The target was interleukin-6 from Macaca thibetana, a cytokine involved in inflammation. The binding site was formed by two stretches of its chain, each partly helix and partly loop, which offered a mixture of hydrophobic, polar and charged side chains.

Target sequence: APVLPGEDSKDVAAPHSQPLTSSERIDKHIRYILDGISALRKETCNRSNMCESSKEALAENNLNLPKMAEKDGCFQSGFNEDTCLVKIITGLLEFEVYLEYLQNRFESSEEQARAVQMSTKALIQFLQKKAKNLDAITTPEPTTNASLLTKLQAQNQWLQDMTTHLILRSFKEFLQSSLRALRQM

Starting design, a 66-residue helical minibinder: SEEDEEARREFYRRAHEVLSGAGSIPEARRLLIAHYRRFSAVVPSELVREAFRDTLEDIDSYAAAQ

Structure prediction before any mutation:
Amino acid sequence: APVLPGEDSKDVAAPHSQPLTSSERIDKHIRYILDGISALRKETCNRSNMCESSKEALAENNLNLPKMAEKDGCFQSGFNEDTCLVKIITGLLEFEVYLEYLQNRFESSEEQARAVQMSTKALIQFLQKKAKNLDAITTPEPTTNASLLTKLQAQNQWLQDMTTHLILRSFKEFLQSSLRALRQM
Amino acid sequence: SEEDEEARREFYRRAHEVLSGAGSIPEARRLLIAHYRRFSAVVPSELVREAFRDTLEDIDSYAAAQ
């Protein structure tokens, strides 16, 4: 598993003289994941010319990737800490099947794909401890996830490359929105 | 408009079905063009035309990387 800022027992706390707050640790944790996503997107860009584009909506329309909406309480307008945190955790849990799908999609960045997956699992655990309303969080059914994974793996090569790109883009956007919302908490 | 957004979503949904059956990128390109002609004859929409162009560009960009 990747080493998170402040988690390594060999990191002496002396350089910044004060320990990181829980909020600062979450912030650095999310940015670590975002850096990993950036590295993975570089490989997909180099291999399949899918560098950036709102134009991959074909595959996006046929995927139900988590997105933030006004009702989720994460935007500045209508902000609600408890509702937003539930959405963030629920969305990350929904992303897990897609991160599993990514594990076999990279040739030179396999370790980075694993690091993103494991760091996301750790982030979920951190956020669950922060949440007051754990009962509102729904976990995707394992059989539903298994069926989705099989469906994604059955696609032709072009559609699988497009799916890989869209997962990374959507996860990046979701994490960026999550980071902005968590900073308001 | 809501009708245009619904048309775009349906265009993409059916395009995905059609393109899933393609055995090559040139075939995918042909199938997309045929799908657009059929779809736009019934549901003319600027958003559908944009979706067609975007998808065609995606196919062509992917082909260039192959």

All structures were generated by a model, and all effects on binding were predicted from them rather than measured. Each mutant was built on, and compared with, the best design so far, called the template.

## Mutant 1

With Arg9Glu/His35Phe/Asp58Leu, predicted affinity decreased relative to the starting design. Binder Asp58, in helix 3, had sat near the like charge of target Glu56. Leucine removed that repulsion and packed against target Glu56, Trp158 and Met162. Binder position 9 kept its backbone hydrogen bond to target Asn61, and position 35 stayed off the interface. Elsewhere, however, binder Leu19 lost target Trp158 and binder Tyr62 lost target Met50, which may have outweighed the gains. The starting design remained the template.

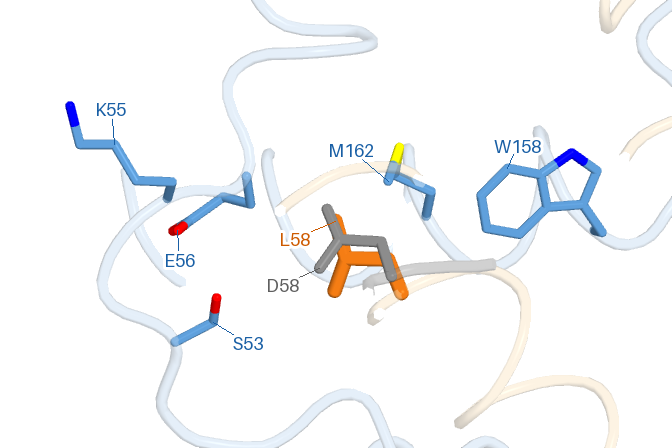
Asp58Leu, with the old side chain in gray, the new in orange, and target residues including Glu56, Trp158 and Met162 in blue. The close-ups each come from a single predicted structure, whose polar contacts are dashed; the text counts only contacts that most of the models share.

## Mutant 2

The model estimated that His35Phe alone did not appreciably change binding. Neither side chain at this helix 2 position made a lasting contact with the target. The mutation was not kept, and its neutrality suggested that the previous loss involved position 9 or 58.

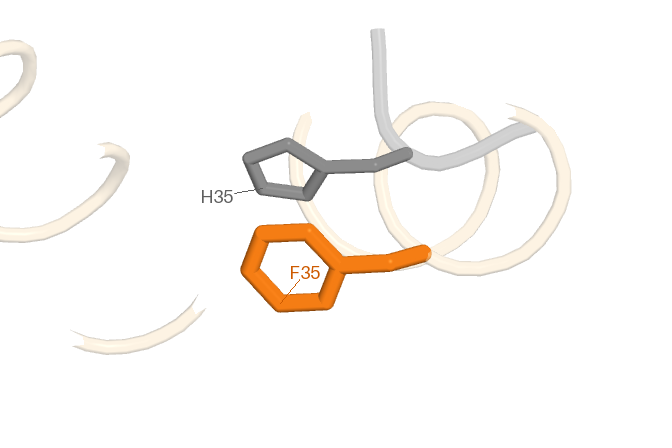
His35Phe, with no target residue near enough to draw.

## Mutant 3

For Leu19Trp/Ala22Glu/Ala65Asp, the predicted outcome was a large loss of affinity. In the template, binder Leu19 of helix 1 rested on target Trp158, the loop residue Ala22 grazed target Asn156, and Ala65 of helix 3 lay against target Ser48 and Asn49. The mutant could not be placed reliably on the target, so there were no new contacts to read. Added bulk or charge may have fitted poorly, and the set was discarded.

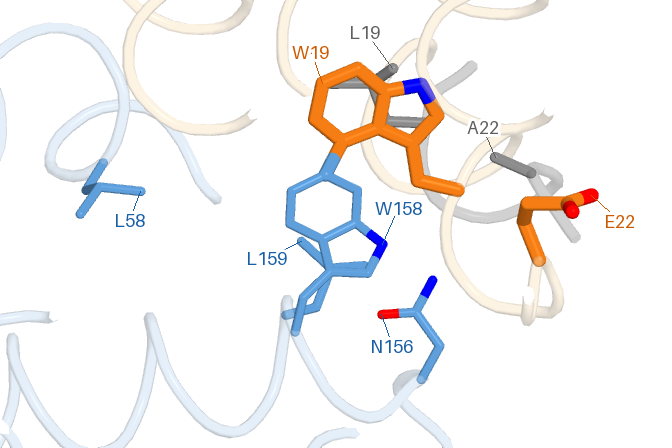
Leu19Trp/Ala22Glu, with target Leu58, Asn156, Trp158 and Leu159.

## Mutant 4

Given Tyr12Leu/Asp58Ser/Ser61Arg, predicted binding rose. Binder Leu12, in helix 1, covered target Ala57, Leu58 and Asn61 just as tyrosine had. The chemistry changed around target Glu56, which lost an acidic neighbor and gained a hydrogen bond from binder Ser58 and a salt bridge from binder Arg61. Binder Asp54 also formed hydrogen bonds to the target backbone at Glu56 and Ala57. Better charge matching was a plausible cause, although this mutant alone could not apportion the credit. It became the template.

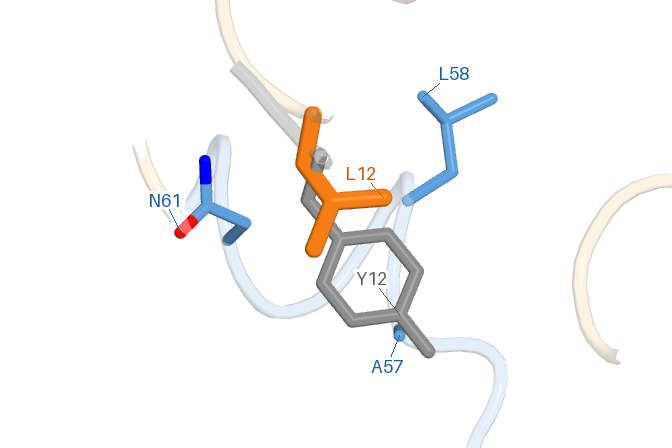
Tyr12Leu, with target Ala57, Leu58 and Asn61.

## Mutant 5

Relative to the new template, Arg13Leu was predicted to disfavor complex formation. Both side chains at this helix 1 position only brushed target Asn61. Farther away, binder Ala65 lost target Asn49 while binder Tyr62 gained target Gln157. These small shifts did not clearly explain the loss, and Arg13 stayed.

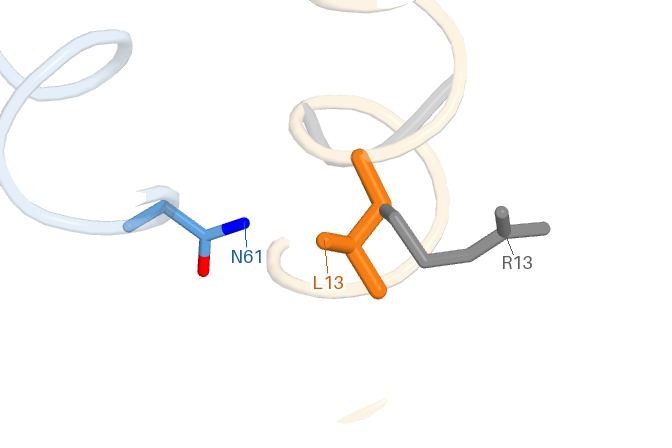
Arg13Leu, with target Asn61.

## Mutant 6

The His16Tyr/Thr55Ile/Ser58Ala mutant was expected to bind less tightly than the template. Binder Tyr16, in helix 1, preserved histidine's hydrogen bonds to target Asn62 and Gln155, and binder Ile55 lay on target Leu58 as threonine had. Alanine, lacking a hydroxyl, could not replace serine's hydrogen bond to target Glu56. The binder's Arg61 salt bridge and Asp54 bonds to the target backbone also disappeared. Loss of this polar network probably mattered, and nothing was carried forward.

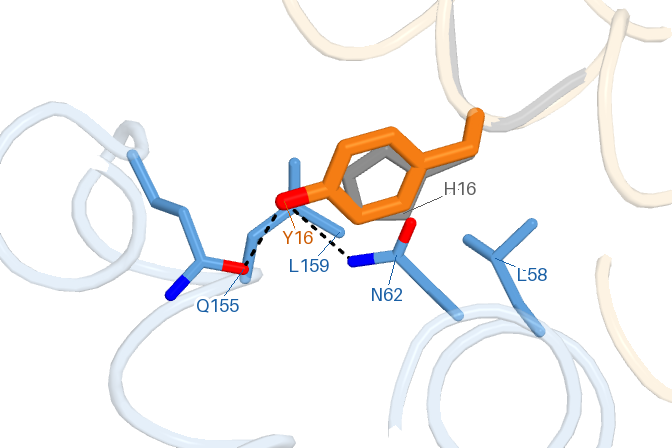
His16Tyr, with target Leu58, Asn62, Gln155 and Leu159.

## Mutant 7

Following Asp54Glu/Ser58Ala, both in helix 3, computed affinity decreased sharply. The longer binder Glu54 traded hydrogen bonds with the target backbone for a salt bridge to target Lys55. Target Glu56 again lost its bonds to binder positions 58 and 61, and binder His16 came away from target Leu159. The new salt bridge apparently could not compensate, so the template stood.

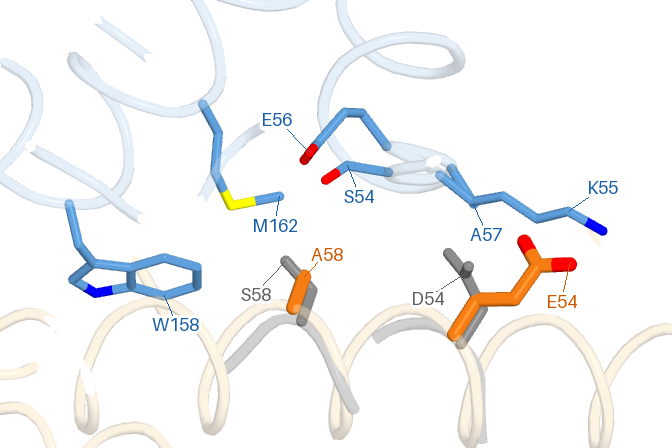
Asp54Glu/Ser58Ala, with target residues including Lys55, Glu56 and Ala57.

## Mutant 8

The model estimated that His16Tyr/Gly23Arg/Ser58Gln diminished binding. Binder Tyr16 kept a hydrogen bond to target Gln155 but not to Asn62, and binder loop position 23 remained out of contact. Binder Gln58 still hydrogen-bonded to target Glu56, yet the binder's Arg61 salt bridge and Asp54 hydrogen bonds were lost. A longer donor may have disturbed its neighbors even while satisfying the same partner. The mutations were dropped.

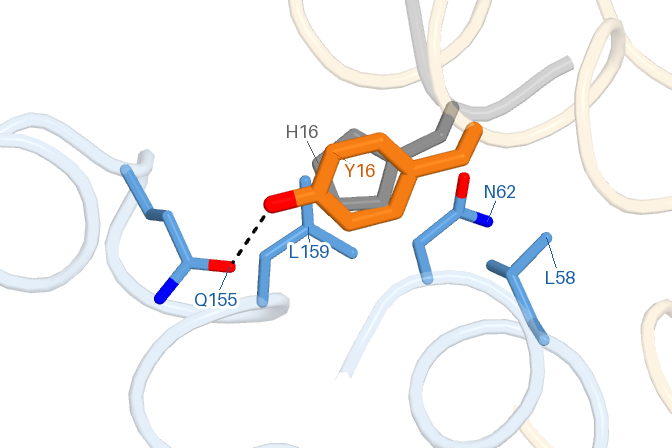
His16Tyr, shown beside target Leu58, Asn62, Gln155 and Leu159.

## Mutant 9

For Gly23Arg/His35Phe/Arg38Glu, the prediction was essentially no change in affinity. Binder position 23 in the loop and positions 35 and 38 in helix 2 had no persistent target partner before or after, which probably explained their tolerance of such different chemistry. The template was unchanged.

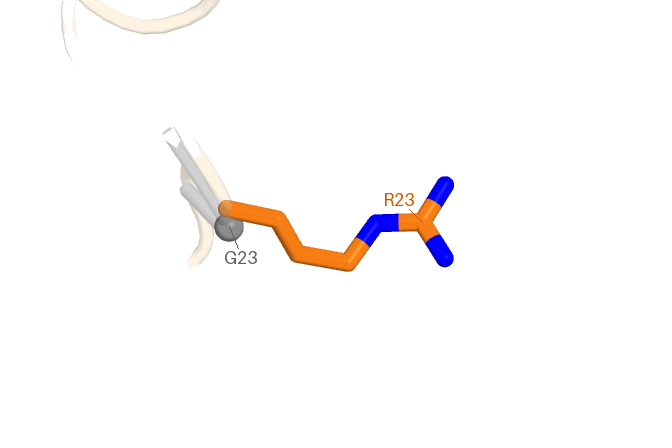
Gly23Arg, with no target residue close enough to show.

## Mutant 10

With Leu12Tyr/Arg61Thr/Tyr62Ser, modelled binding dropped steeply. Binder position 12 kept its partners, while Thr61 rested on target Asn49 without arginine's backbone hydrogen bond or salt bridge. Binder Tyr62, in helix 3, had packed against target Ser48, Trp158 and Asp161 and hydrogen-bonded to that aspartate, a good use of an aromatic ring tipped with a hydroxyl. The much shorter serine only skimmed target Met50 and Trp158. Losing the ring was a likely, though not isolated, cause, and the mutant was rejected.

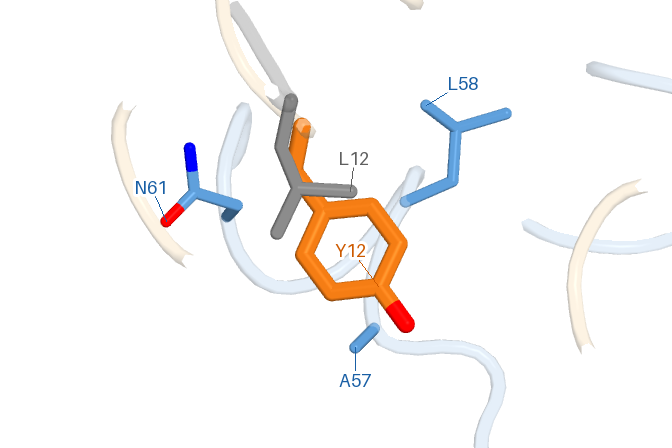
Leu12Tyr, with target Ala57, Leu58 and Asn61.

## Mutant 11

His16Tyr/Asp54Glu was predicted to leave complex formation about as favorable as before. Binder Tyr16 reached target Lys151 and kept the hydrogen bond to target Gln155, though not to Asn62. Binder Glu54 gave up the bonds to the target backbone, and binder Arg61 lost its salt bridge. Those interactions therefore seemed dispensable or replaceable, which pointed toward Ser58Ala, alone or in combination, as the trouble in mutant 7. The template was retained.

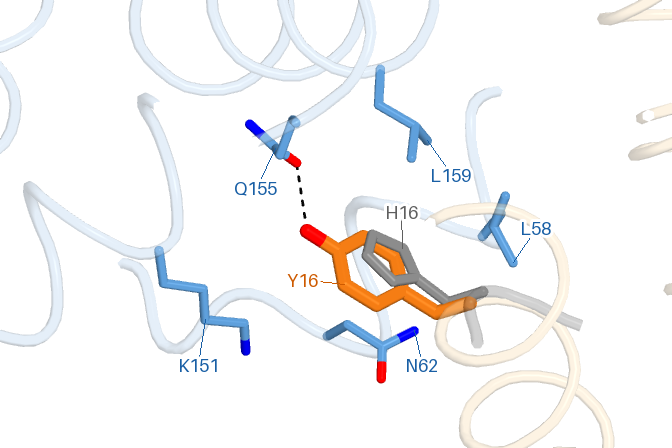
His16Tyr, with target residues including Asn62, Lys151 and Gln155.

## Mutant 12

The Arg8Asp/Arg9Lys/Ala15Tyr mutant, altered only in helix 1, was expected to bind far less tightly. Binder position 8 lost a glancing contact with target Ala57, Lys9 kept the backbone hydrogen bond to target Asn61, and Tyr15 pressed on target Leu58, which alanine had hardly reached. Meanwhile binder Thr55 lost that leucine, and binder Ser58 lost its hydrogen bond to target Glu56. The new ring may have crowded helix 3, although the charge reversal at position 8 could also have contributed. None of these mutations was kept.

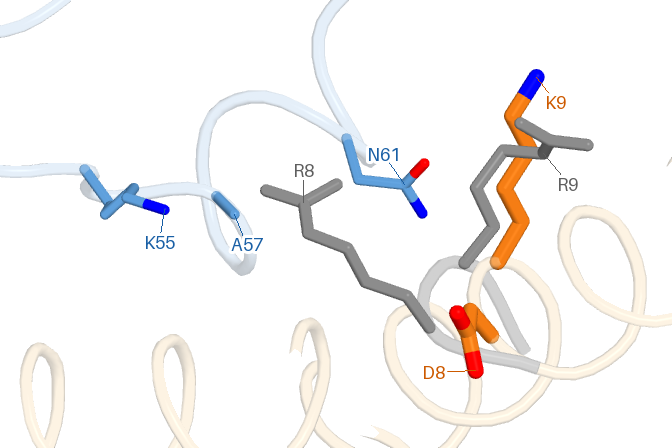
Arg8Asp/Arg9Lys, with target Lys55, Ala57 and Asn61.

## Mutant 13

Following Arg8Trp/His16Tyr, predicted affinity was maintained. Binder Trp8 settled against target Asn61, and binder Tyr16 reproduced histidine's packing and hydrogen bonds, as another polar aromatic might. Small contact losses along binder helix 3 may have offset the added packing. The template stayed.

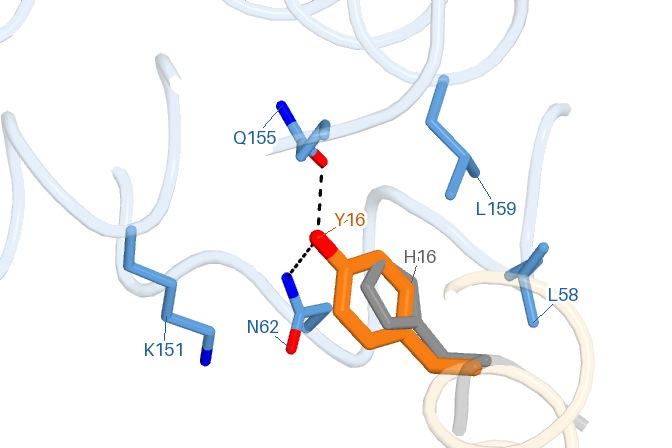
His16Tyr, with target Leu58, Asn62, Lys151, Gln155 and Leu159.

## Mutant 14

The model estimated that Leu12Tyr/Arg61Ser boosted binding slightly. Binder Tyr12 had the same partners as leucine, and binder Ser61 kept the backbone hydrogen bond to target Asn49 but had no salt bridge to target Glu56. Other contacts were lost too, so the contacts did not explain the gain.

This mutant became the template. Because both mutations restored starting residues, it differed from the starting design only by Asp58Ser. That isolated the serine substitution as beneficial, plausibly because it removed a negative charge beside target Glu56.

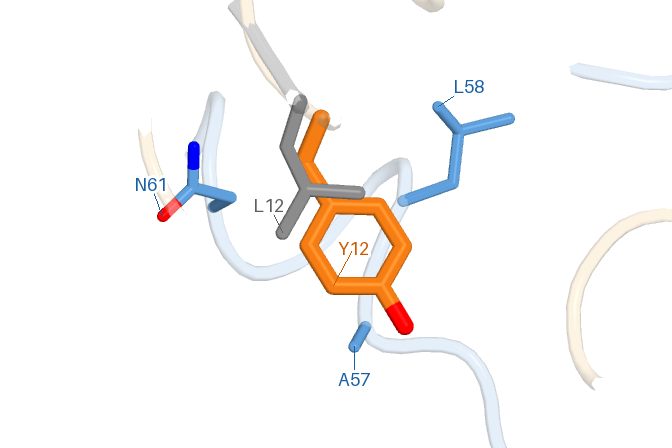
Leu12Tyr, shown beside target Ala57, Leu58 and Asn61.

## Mutant 15

For Ala28Ile, the predicted outcome was a slight gain of affinity. Binder Ala28, in helix 2, had scarcely reached target Trp158, whereas the larger isoleucine packed against it. Binder Thr55 also gained contact with that tryptophan as binder Ile25 lost it, and binder Ala22 made a backbone hydrogen bond to target Asn156. A better hydrophobic fit around the indole ring was a reasonable explanation. Ile28 joined the template.

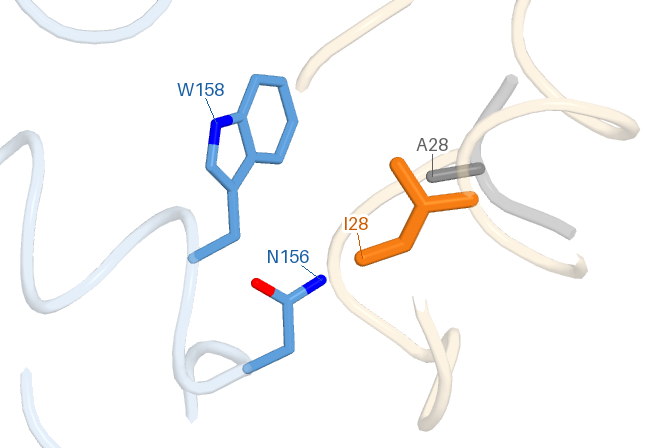
Ala28Ile, with target Asn156 and Trp158.

## Mutant 16

Given Thr55Ile/Ser58Leu, computed binding dropped. Binder Ile55 lay against target Trp158 as threonine had. Binder Ser58 by now made only light contacts, including one with target Glu56, and leucine packed no more firmly. In helix 1, binder Arg9 lost its backbone hydrogen bond to target Asn61, and binder Tyr12 lost target Ala57 and Asn61. Extra bulk on helix 3 may have shifted the binder, and the pair was not kept.

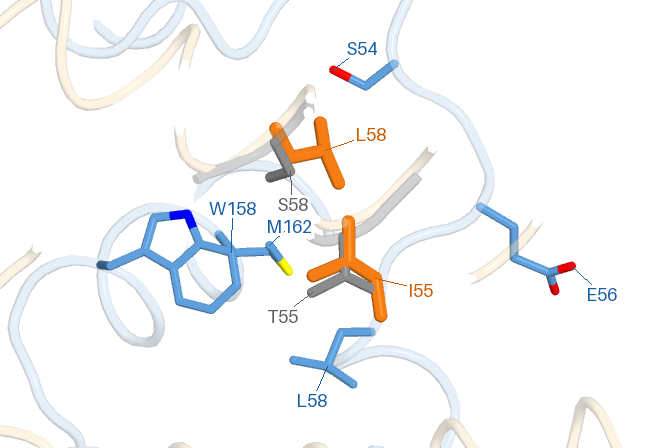
Thr55Ile/Ser58Leu, with target Ser54, Glu56, Leu58, Trp158 and Met162.

## Mutant 17

Tyr12Leu was predicted to leave complex formation essentially unaffected. Either side chain covered target Ala57, Leu58 and Asn61, suggesting that this patch needed nonpolar surface more than a ring or hydroxyl. Binder Tyr12 was retained.

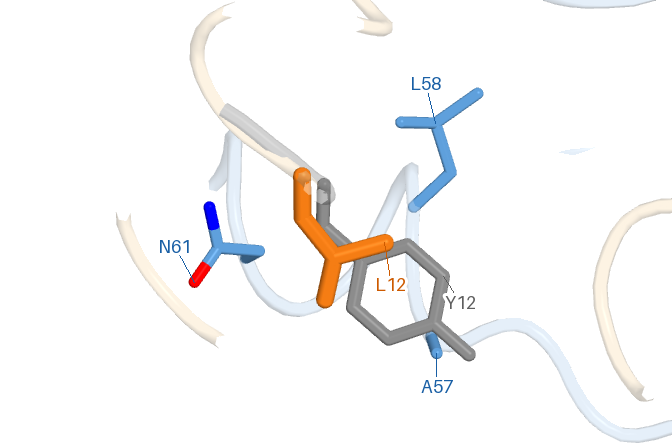
Tyr12Leu, shown beside target Ala57, Leu58 and Asn61.

## The final design

The best design was mutant 15, which carried Asp58Ser/Ala28Ile relative to the start. Its interface was modelled with confidence, and its predicted binding was far better than that of the starting design.

Final sequence: SEEDEEARREFYRRAHEVLSGAGSIPEIRRLLIAHYRRFSAVVPSELVREAFRDTLESIDSYAAAQ

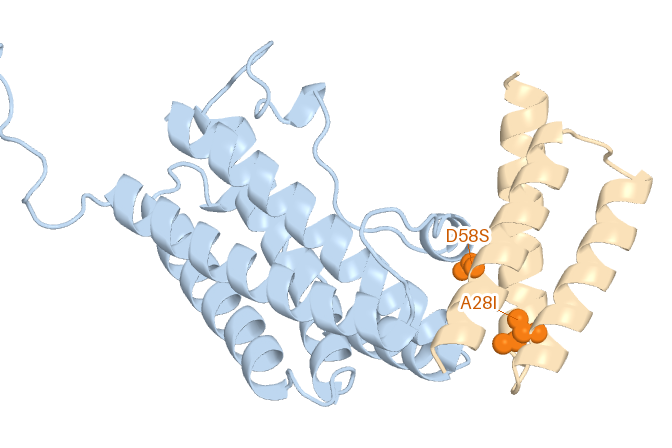
The final complex, with the target in pale blue, the binder in pale orange, and the Asp58Ser/Ala28Ile side chains as orange spheres.

The predictions favored a binder that surrounded target Trp158 with nonpolar surface, here from Leu19, Ile28, Thr55, Ile59 and Tyr62, the last also hydrogen-bonding to target Asp161. On binder helix 1, they accepted tyrosine or leucine at position 12, and histidine or tyrosine at position 16, facing target Asn62, Gln155 and Leu159. Binder Arg9 and Ser61 supplied backbone hydrogen bonds to target Asn61 and Asn49, respectively, and a salt bridge from position 61 was unnecessary.

At binder position 58, near target Glu56, the predictions favored small, uncharged, polar serine over aspartate. Every mutant with alanine, glutamine or leucine there fared worse, though always alongside other mutations. The predictions also argued against Arg13Leu and, on the evidence of combined mutations only, against shrinking binder Tyr62, adding bulk at binder positions 15 and 19, or placing acids at binder positions 8, 9, 22 and 65.